The starting design is an antibody Fv set against the nucleoside diphosphate kinase regulator from Marinoscillum, where it lies across strands, loops and a short helix near the C-terminus.

Target: MNRRLITIIDYERLLALKELALLTTETSENVRKLYTELMHAHMLKPGYISENAITMNSRILLRELHTGRQIDLTITYPRDSNAMERRVSVFSEIGTALLGKLVGDRVSWKIKDREAHFEILEVLYQPEAVGHFNL

Starting design: VH: QVQLQQSGPGLVKPSQTLSLTCTVAGGSISDDYSLNSWIRQPAGKGLEWIGRISYDGKLYYNPSLKSRVTISVDTSKNQFSLRLSSVTAEDTAVYYCARKIAYDIGTPYRMHVWGKGTTVTVSS VL: AIRMTQSPSSLSASVGDRVTITCQASQDIFSLLNWYQQKPGKAPKLLIYVTSRLQTGVPSRFSGSGFGTDFTFTISSLQPEDIATYYCQQSFQMDRTFGQGTKLEIK

Predicted structure:
């Protein structure tokens, strides 16, 4: 079972966005899978979640397994996304794969017609770990 | 290289307050995303986490000690400190400070640094 | 609080032996478990984090595995300098807890 860790606050915010997210995404399969997995997620208070978990607004370092290339990106709510700044929506292919995963997890998402595989190397910034609870 | 330098008295009388200080050398306590912890170890026994403070002052405590523990940061002295009130002989232990620096961009590993420890005896 | 139970409490082995220490958590902690080494009179040293990832500078003879509640720490070929007490620690919650320790000695 691929359980996710999520804060109670992030869960409630994402639940409030569920209908809009399902209506506005071109492919809802990944978004539906995210919400199904969130219903079974392990929920914690923001101050208790491990700093090694990917939460909303976390910045993450990844390594693509095939190439060894490293990338970093930030998981955001849709209004805060910006491709130029590598800020990806939680409802994107990338965001749905990463939210609530842990350092050391392997994740994959489709890039065009192939599936790319990544390892989560580090959470470079997690708001909860440093007490930024108001994001 | 970041190092932690511990200071504080090694002998404390019962019912008094234990006060220890940990000074960050070779780095700044204000470095982004740092986590500063206190851990103790009674003689011949295991490790007990006391609590931690983030670089911006957010505090988390071991529930069993919460009522007696205060952890603080003094950025001007590059220090973080532990106060444990109303001590008894059961608080006799080696006290360690420890610091985890969150990953900085461009460096794939973490630092996890411990002080050398301060032996504290609670006795009349 | 999450209780961490190590087995065995002490262990004697010969140089070159494979050494295995286990750690059990009182609840699911996923992969969020660390292993520390403490030599006499010294502060603990982090060896492994997130179950299986080696800290920088740690020899490859050290390894870790597990998920959920059951975790294993292994030294593939014991060296004389590996005499120490080993502790597991859950990093699932901010109120970290340690196992009681496993004292490793050479026969």
């Amino acid at each position: 079972m691929n359980r996710r860790l999520i804060t109670i606050i992030d869960y409630e915010r994402l639940l409030a966005l569920k209908e809009l997210a399902l209506l506005t995404t071109e492919t809802s399969e990944n978004v539906r899978k995210l919400y199904t997995e969130l219903m079974h997620a392990h929920m914690l208070k923001p101050g208790y979640i491990s700093e090694n978990a990917i939460t909303m607004n976390s910045r993450i370092l990844l390594r693509e397994l095939h190439t060894g290339r490293q990338i970093d990106l930030t998981i955001t709510y849709p209004r805060d996304s910006n491709a130029m700044e590598r800020r990806v929506s939680v409802f994107s292919e990338i965001g749905t794969a990463l939210l609530g995963k842990l350092v050391g997890d392997r994740v994959s998402w489709k890039i065009k017609d192939r599936e790319a595989h990544f390892e989560i190397l580090e959470v470079l910034y997690q708001p909860e770990a440093v007490g930024h609870f108001n994001l | 290289q970041v190092q932690l330098q511990q200071s504080g008295p090694g002998l404390v009388k019962p019912s008094q307050t234990l006060s220890l200080t940990c000074t960050v050398a070779g780095g700044s306590i204000s470095d982004d995303y740092s986590l500063n912890s206190w851990i103790r170890q009674p003689a011949g026994k295991g490790l007990e986490w006391i609590g931690r403070i983030s670089y911006d002052g957010k505090l988390y405590y071991n529930p069993s000690l919460k009522s007696r523990v205060t952890i603080s940061v003094d950025t001007s002295k590059n220090q973080f400190s532990l106060r444990l009130s109303s001590v008894t002989a059961e608080d006799t232990a080696v006290y360690y400070c420890a610091r985890k620096i969150a990953y900085d961009i461009g460096t794939p590993y973490r630092m996890h640094v411990w002080g050398k420890g301060t032996t504290v005896t609670v006795s009349s | 609080a999450i209780r961490m139970t190590q087995s065995p409490s002490s262990l004697s082995a010969s140089v070159g032996d494979r050494v295995t220490i286990t750690c059990q958590a009182s609840q699911d902690i996923f992969s969020l478990l660390n292993w520390y080494q403490q030599k006499p009179g010294k502060a603990p040293k982090l060896l492994i984090y997130v179950t299986s990832r080696l800290q920088t500078g740690v020899p490859s003879r050290f390894s870790g595995s597990g998920f959920g509640t059951d975790f294993t720490f292994t030294i593939s070929s014991l060296q004389p300098e590996d005499i120490a007490t080993y502790y597991c620690q859950q990093s699932f919650q901010m109120d970290r807890t340690f196992g009681q320790g496993t004292k490793l000695e050479i026969k």

Every structure and effect described here comes from computational prediction, with nothing measured at the bench. Residues are numbered sequentially along each chain.

Heavy-chain CDR-H1 and CDR-H2 gather around V130 in the target's helix, while CDR-H3 reaches target R59, E122 and L124 on the strands. The light chain covers target L5, L102 and V103, along with the loop around G47 and S50. Each chain forms a salt bridge to target E51.

## Trial 1: heavy-chain 103, light-chain 32

Heavy-chain Y103→W with light-chain L32→K sharply reduces predicted binding. The tyrosine rests on target L124, and the leucine on target S50 and L102. The variant cannot be placed reliably, so its contacts are unknown. A larger ring may crowd the strand, or a charge may sit badly beside a nonpolar side chain.

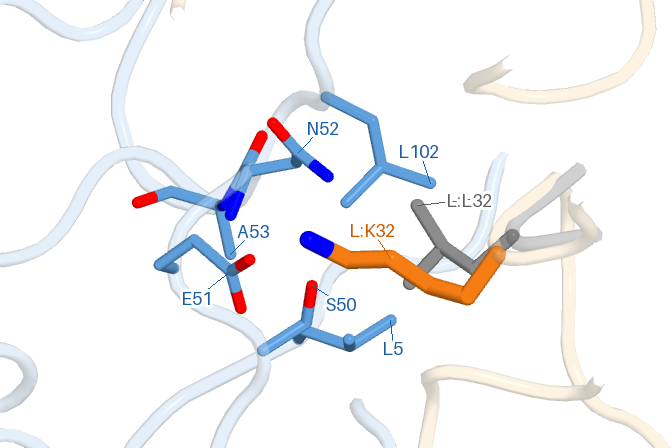
Light-chain L32→K is overlaid on the earlier pose near target S50, N52 and L102, with the old side chain gray, the new one orange and target residues blue. In every panel, a dashed line is a polar contact in that particular model; only those that persist from model to model count as bonds in the text.

## Trial 2: heavy-chain 35 and 110

With heavy-chain L35→M and R110→Y, predicted binding is essentially unchanged, and the starting design remains the parent sequence. Either residue at 35 only grazes target A129. The arginine's salt bridge to target E122 and hydrogen bond to N52 give way to a tyrosine that brushes V123 and L124. New contacts elsewhere, including a hydrogen bond from heavy-chain S54 to the target's A129 backbone, may offset the loss.

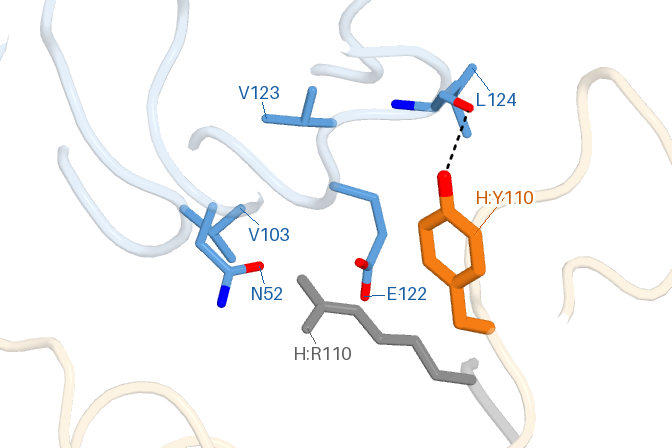
Heavy-chain R110→Y is shown with target N52, E122, V123 and L124.

## Trial 3: light-chain 30 and 53

Light-chain F30→R and R53→Y together decrease predicted affinity. In the parent sequence, F30 lies against target R3, L5 and H42, while R53 hydrogen-bonds to the backbone of target I120 and L121. No dependable pose emerges for the variant. Repulsion from target R3 and loss of those backbone bonds are both plausible causes.

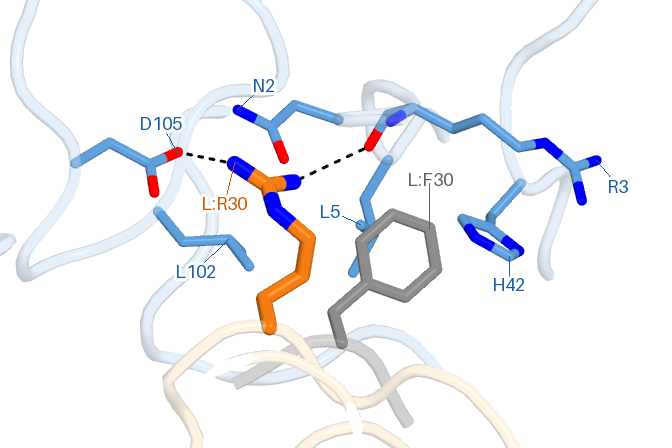
Light-chain F30→R is shown near target R3, L5 and H42.

## Trial 4: light-chain 32 and 92

Pairing light-chain L32→F with F92→Y greatly reduces predicted binding. The original leucine meets target S50 and L102, and the original phenylalanine meets target L5, H42 and L44. Both swaps add bulk, so crowding is possible, but the variant's placement is too uncertain to tell.

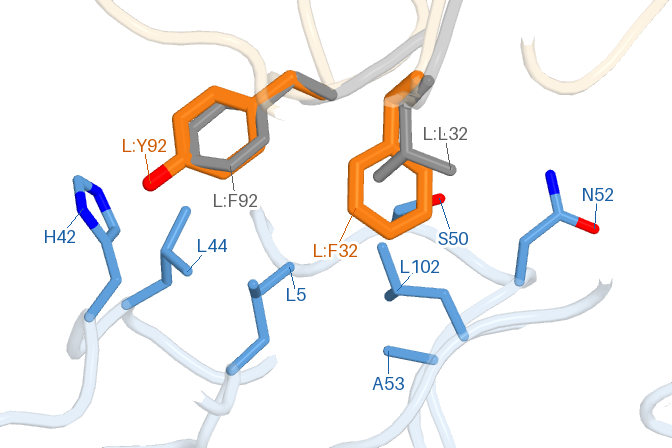
Light-chain L32→F and F92→Y are overlaid on the earlier pose beside target L5, H42, L44, S50 and L102.

## Trial 5: heavy-chain 56, light-chain 94

Heavy-chain D56→T and light-chain M94→R bring a large increase in predicted affinity, and both enter the parent sequence. Where the aspartate hardly reaches the target, threonine hydrogen-bonds to the backbone of target V130 and nestles against V130 and H132. Methionine simply leans on target G47 and Y48, whereas arginine bonds to the backbone of P46, G47 and I49, and to Q126. Its several hydrogen-bond donors probably suit the loop's exposed carbonyls.

The pose also shifts. Heavy-chain R52 and K100 gain salt bridges to target E51 and E122 respectively, and heavy-chain Y55 loses its bond to target H132. Neither swap can be credited alone.

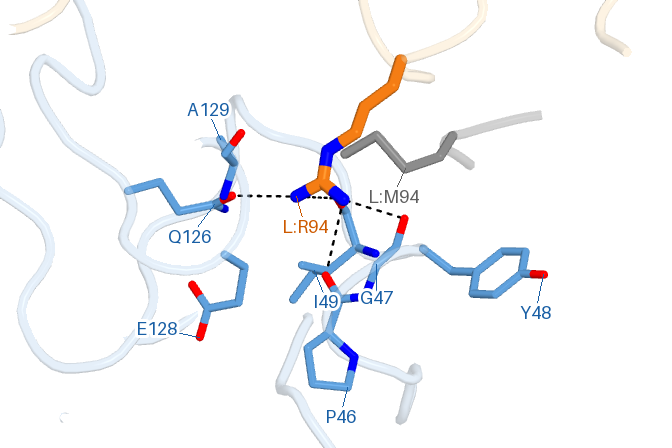
Light-chain M94→R is shown with target P46, G47, Y48, I49 and Q126.

## Trial 6: heavy-chain 35 and 103

After heavy-chain L35→F and Y103→M, predicted binding is improved, so both swaps carry forward. Leucine has no consistent partner, but the phenyl ring reaches target V130. Methionine keeps the contact that tyrosine makes with target L61, and nearby heavy-chain I105 picks up target L61 and I71. This added nonpolar packing may outweigh the contacts that heavy-chain S54 and T56 lose with target V130 and H132, respectively.

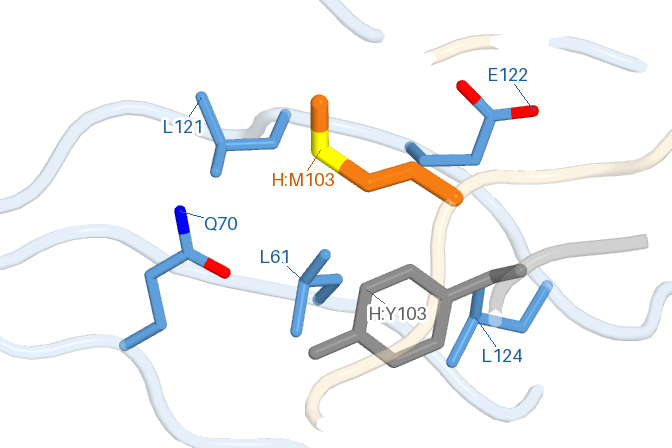
Heavy-chain Y103→M is shown near target L61, Q70 and L124, with the earlier binder overlaid on the new pose.

## Trial 7: heavy-chain 55 and 56

The heavy-chain swaps Y55→M and T56→W reduce predicted binding. Tyrosine sits against target V130, while methionine finds no lasting contact. Tryptophan touches target V130 and H132 but lacks threonine's hydrogen bond to the backbone. Heavy-chain Y33 and R52 also lose hydrogen bonds, suggesting that extra bulk here does not repay the lost interactions.

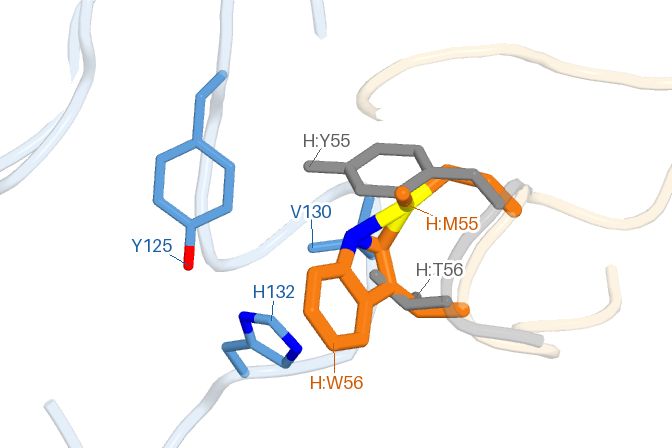
Heavy-chain Y55→M and T56→W are shown beside target Y125, V130 and H132.

## Trial 8: heavy-chain 33, light-chain 53

When heavy-chain Y33→E joins light-chain R53→I, predicted affinity decreases steeply. In the parent sequence, the tyrosine hydrogen-bonds to target R59 and lies against L124 and Y125. Glutamate retains only the L124 contact. The arginine forms a salt bridge with target E119 and bonds to the I120 and L121 backbone, none of which an isoleucine side chain can do. Either loss could explain the drop.

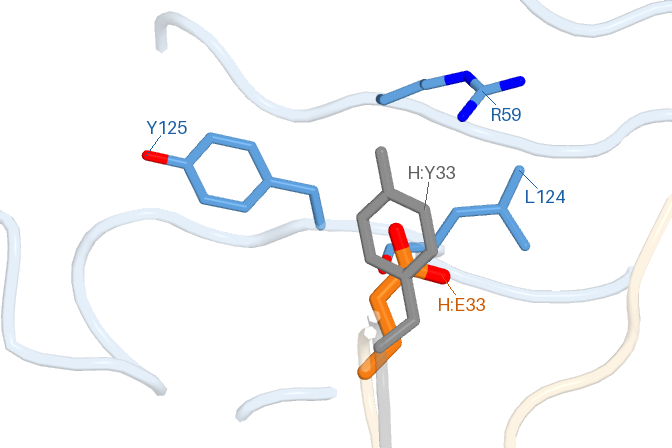
Heavy-chain Y33→E is shown with target R59, L124 and Y125.

## Trial 9: heavy-chain 54, light-chain 53

Heavy-chain S54→F with light-chain R53→I leaves predicted binding about the same, and neither is kept. Phenylalanine settles onto target V130, which serine only skims, although heavy-chain F35 loses its own contact there. Isoleucine again gives up the arginine's polar bonds. That points toward heavy-chain Y33→E as the main cost in trial 8, unless the new ring is masking a penalty here.

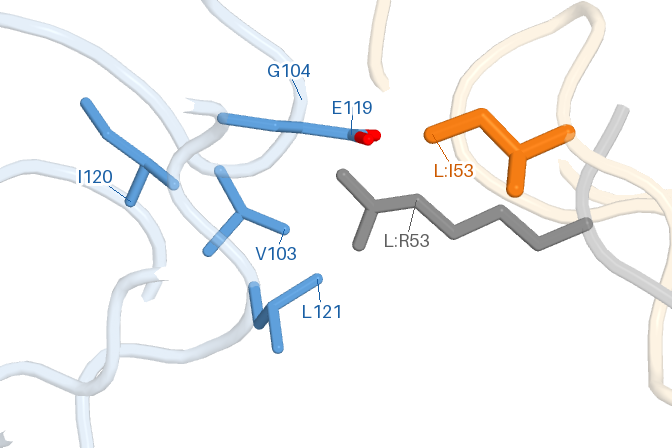
Light-chain R53→I is shown near target G104, E119, I120 and L121.

## Trial 10: heavy-chain 52 and 56

With heavy-chain R52→F and T56→M, predicted affinity decreases. Phenylalanine replaces neither the arginine's salt bridge to target E51 nor its bond to the A129 backbone. Methionine contacts target V130 and H132 but, like tryptophan earlier, forfeits threonine's hydrogen bond. Polar groups seem useful at one or both positions.

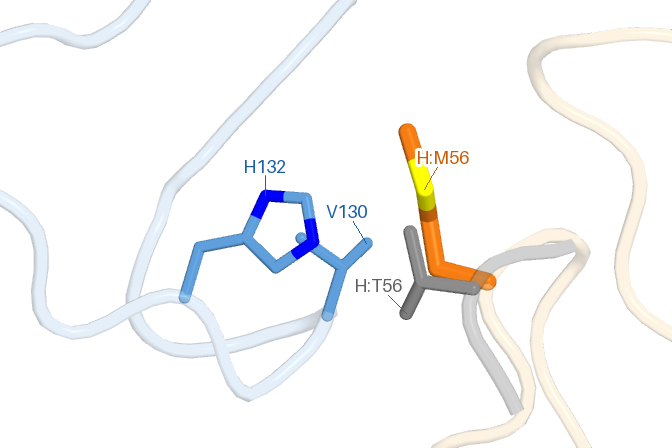
Heavy-chain T56→M is shown beside target V130 and H132.

## Trial 11: heavy-chain 33 and 102

Combining heavy-chain Y33→D and A102→K reduces predicted binding. The short aspartate loses the bond to target R59 and scarcely reaches L124 and Y125. Alanine fits against target E122 and L124, but lysine makes no stable contact in this variant. Neither acidic replacement for heavy-chain Y33 pairs with target R59, so opposite charge alone appears insufficient.

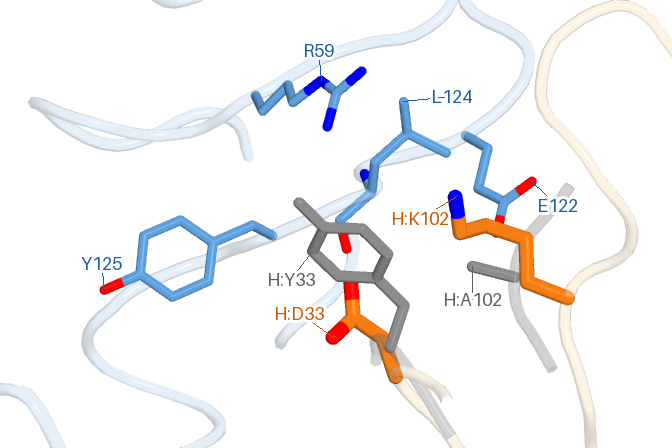
Heavy-chain Y33→D and A102→K are shown with target R59, E122, L124 and Y125.

## Trial 12: heavy-chain 33, light-chain 30

Heavy-chain Y33→V plus light-chain F30→Q produces a large decrease in predicted affinity. Two aromatic rings go at once: the tyrosine at target R59, L124 and Y125, and the phenylalanine that now lies against target N2 and L102. Lost packing is a reasonable guess, though there is no trustworthy model of the new complex to support it.

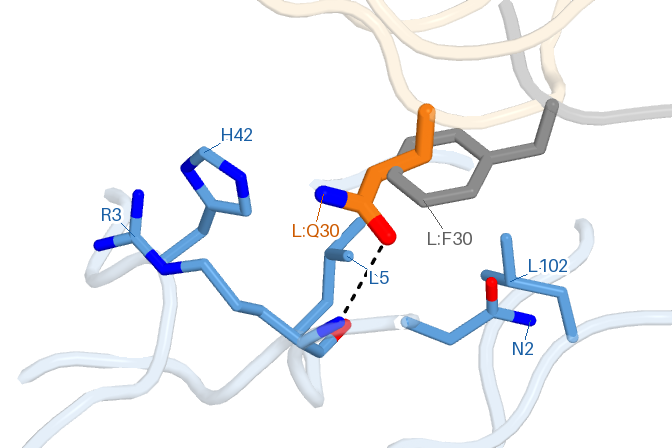
Light-chain F30→Q is shown near target N2, L5 and L102.

## Trial 13: heavy-chain 60, light-chain 92

Heavy-chain Y60→F and light-chain F92→Y leave predicted binding roughly unchanged, so the parent sequence stands. Removing the hydroxyl at 60 costs a bond to the target's E128 backbone. Adding one at 92 preserves both the packing with target L5 and S50 and the bond from the binder's backbone to S50. This tolerance makes light-chain L32→F the likelier problem in trial 4, although the pose has since moved.

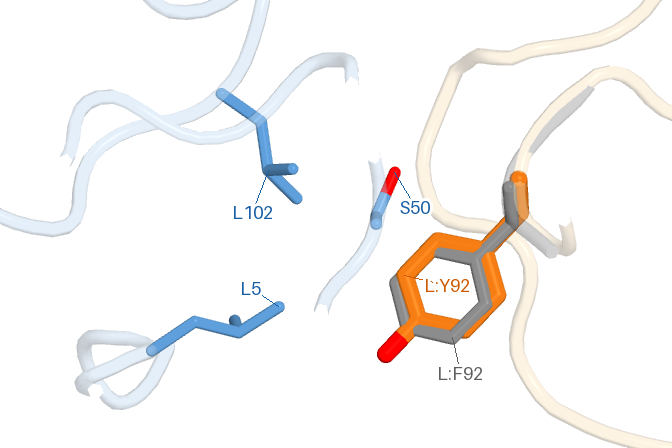
Light-chain F92→Y is shown with target L5, S50 and L102.

## Trial 14: heavy-chain 58 and 102

Heavy-chain K58→Y and A102→K improve predicted binding, and both are kept. Tyrosine retains the contacts with target V130, G131 and F133 and adds A129, probably helped by its broad ring. The new lysine lies along target E122 and L124, as alanine does, and also hydrogen-bonds to the V123 backbone. The same lysine finds no partner in trial 11, so its role seems to depend on the surrounding residues.

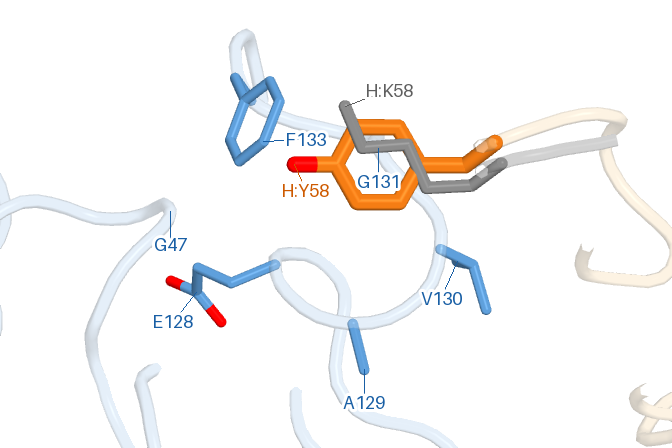
Heavy-chain K58→Y is shown beside target A129, V130, G131 and F133.

## The resulting design

The best design overall comes from trial 14. It carries heavy-chain L35→F, D56→T, K58→Y, A102→K and Y103→M, plus light-chain M94→R, and its predicted binding is greatly improved over the start.

Final design: VH: QVQLQQSGPGLVKPSQTLSLTCTVAGGSISDDYSFNSWIRQPAGKGLEWIGRISYTGYLYYNPSLKSRVTISVDTSKNQFSLRLSSVTAEDTAVYYCARKIKMDIGTPYRMHVWGKGTTVTVSS VL: AIRMTQSPSSLSASVGDRVTITCQASQDIFSLLNWYQQKPGKAPKLLIYVTSRLQTGVPSRFSGSGFGTDFTFTISSLQPEDIATYYCQQSFQRDRTFGQGTKLEIK

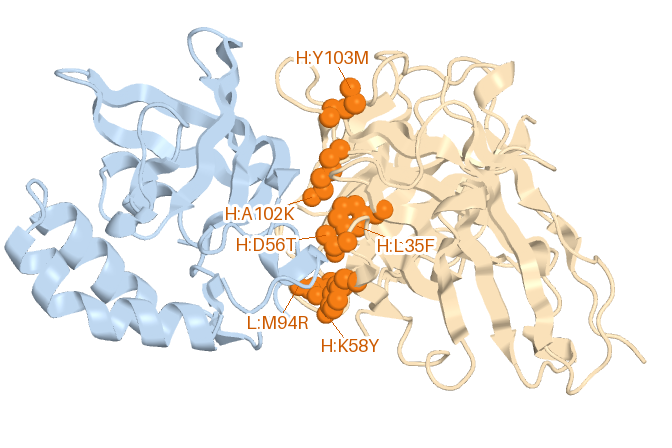
The final complex is shown with the target pale blue, the binder pale orange and the side chains that differ from the start as orange spheres.

## What this target wants

The predictions favor aromatic side chains around target V130, at heavy-chain 35, 55 and 58, with a small hydrogen-bonding threonine at 56. Along the strands, they favor heavy-chain Y33 against target R59, L124 and Y125, and nonpolar packing near target L61. On the light chain, the preferred designs keep a ring at 30, leucine at 32 and phenylalanine at 92, where tyrosine also appears tolerable.

Positive side chains are favored where they reach a specific partner. Light-chain R94 bonds to the backbone of the target's P46–I49 loop, heavy-chain K102 bonds to that of target V123, and heavy-chain R52 and K100 join light-chain R96 around target E51.

Because the swaps come in pairs, single-position lessons remain inferences. With that caveat, the predictions argue against acidic or small residues at heavy-chain 33, lysine or a ring at light-chain 32, and trading the polar bonds at heavy-chain 52 and 56 for hydrophobic bulk.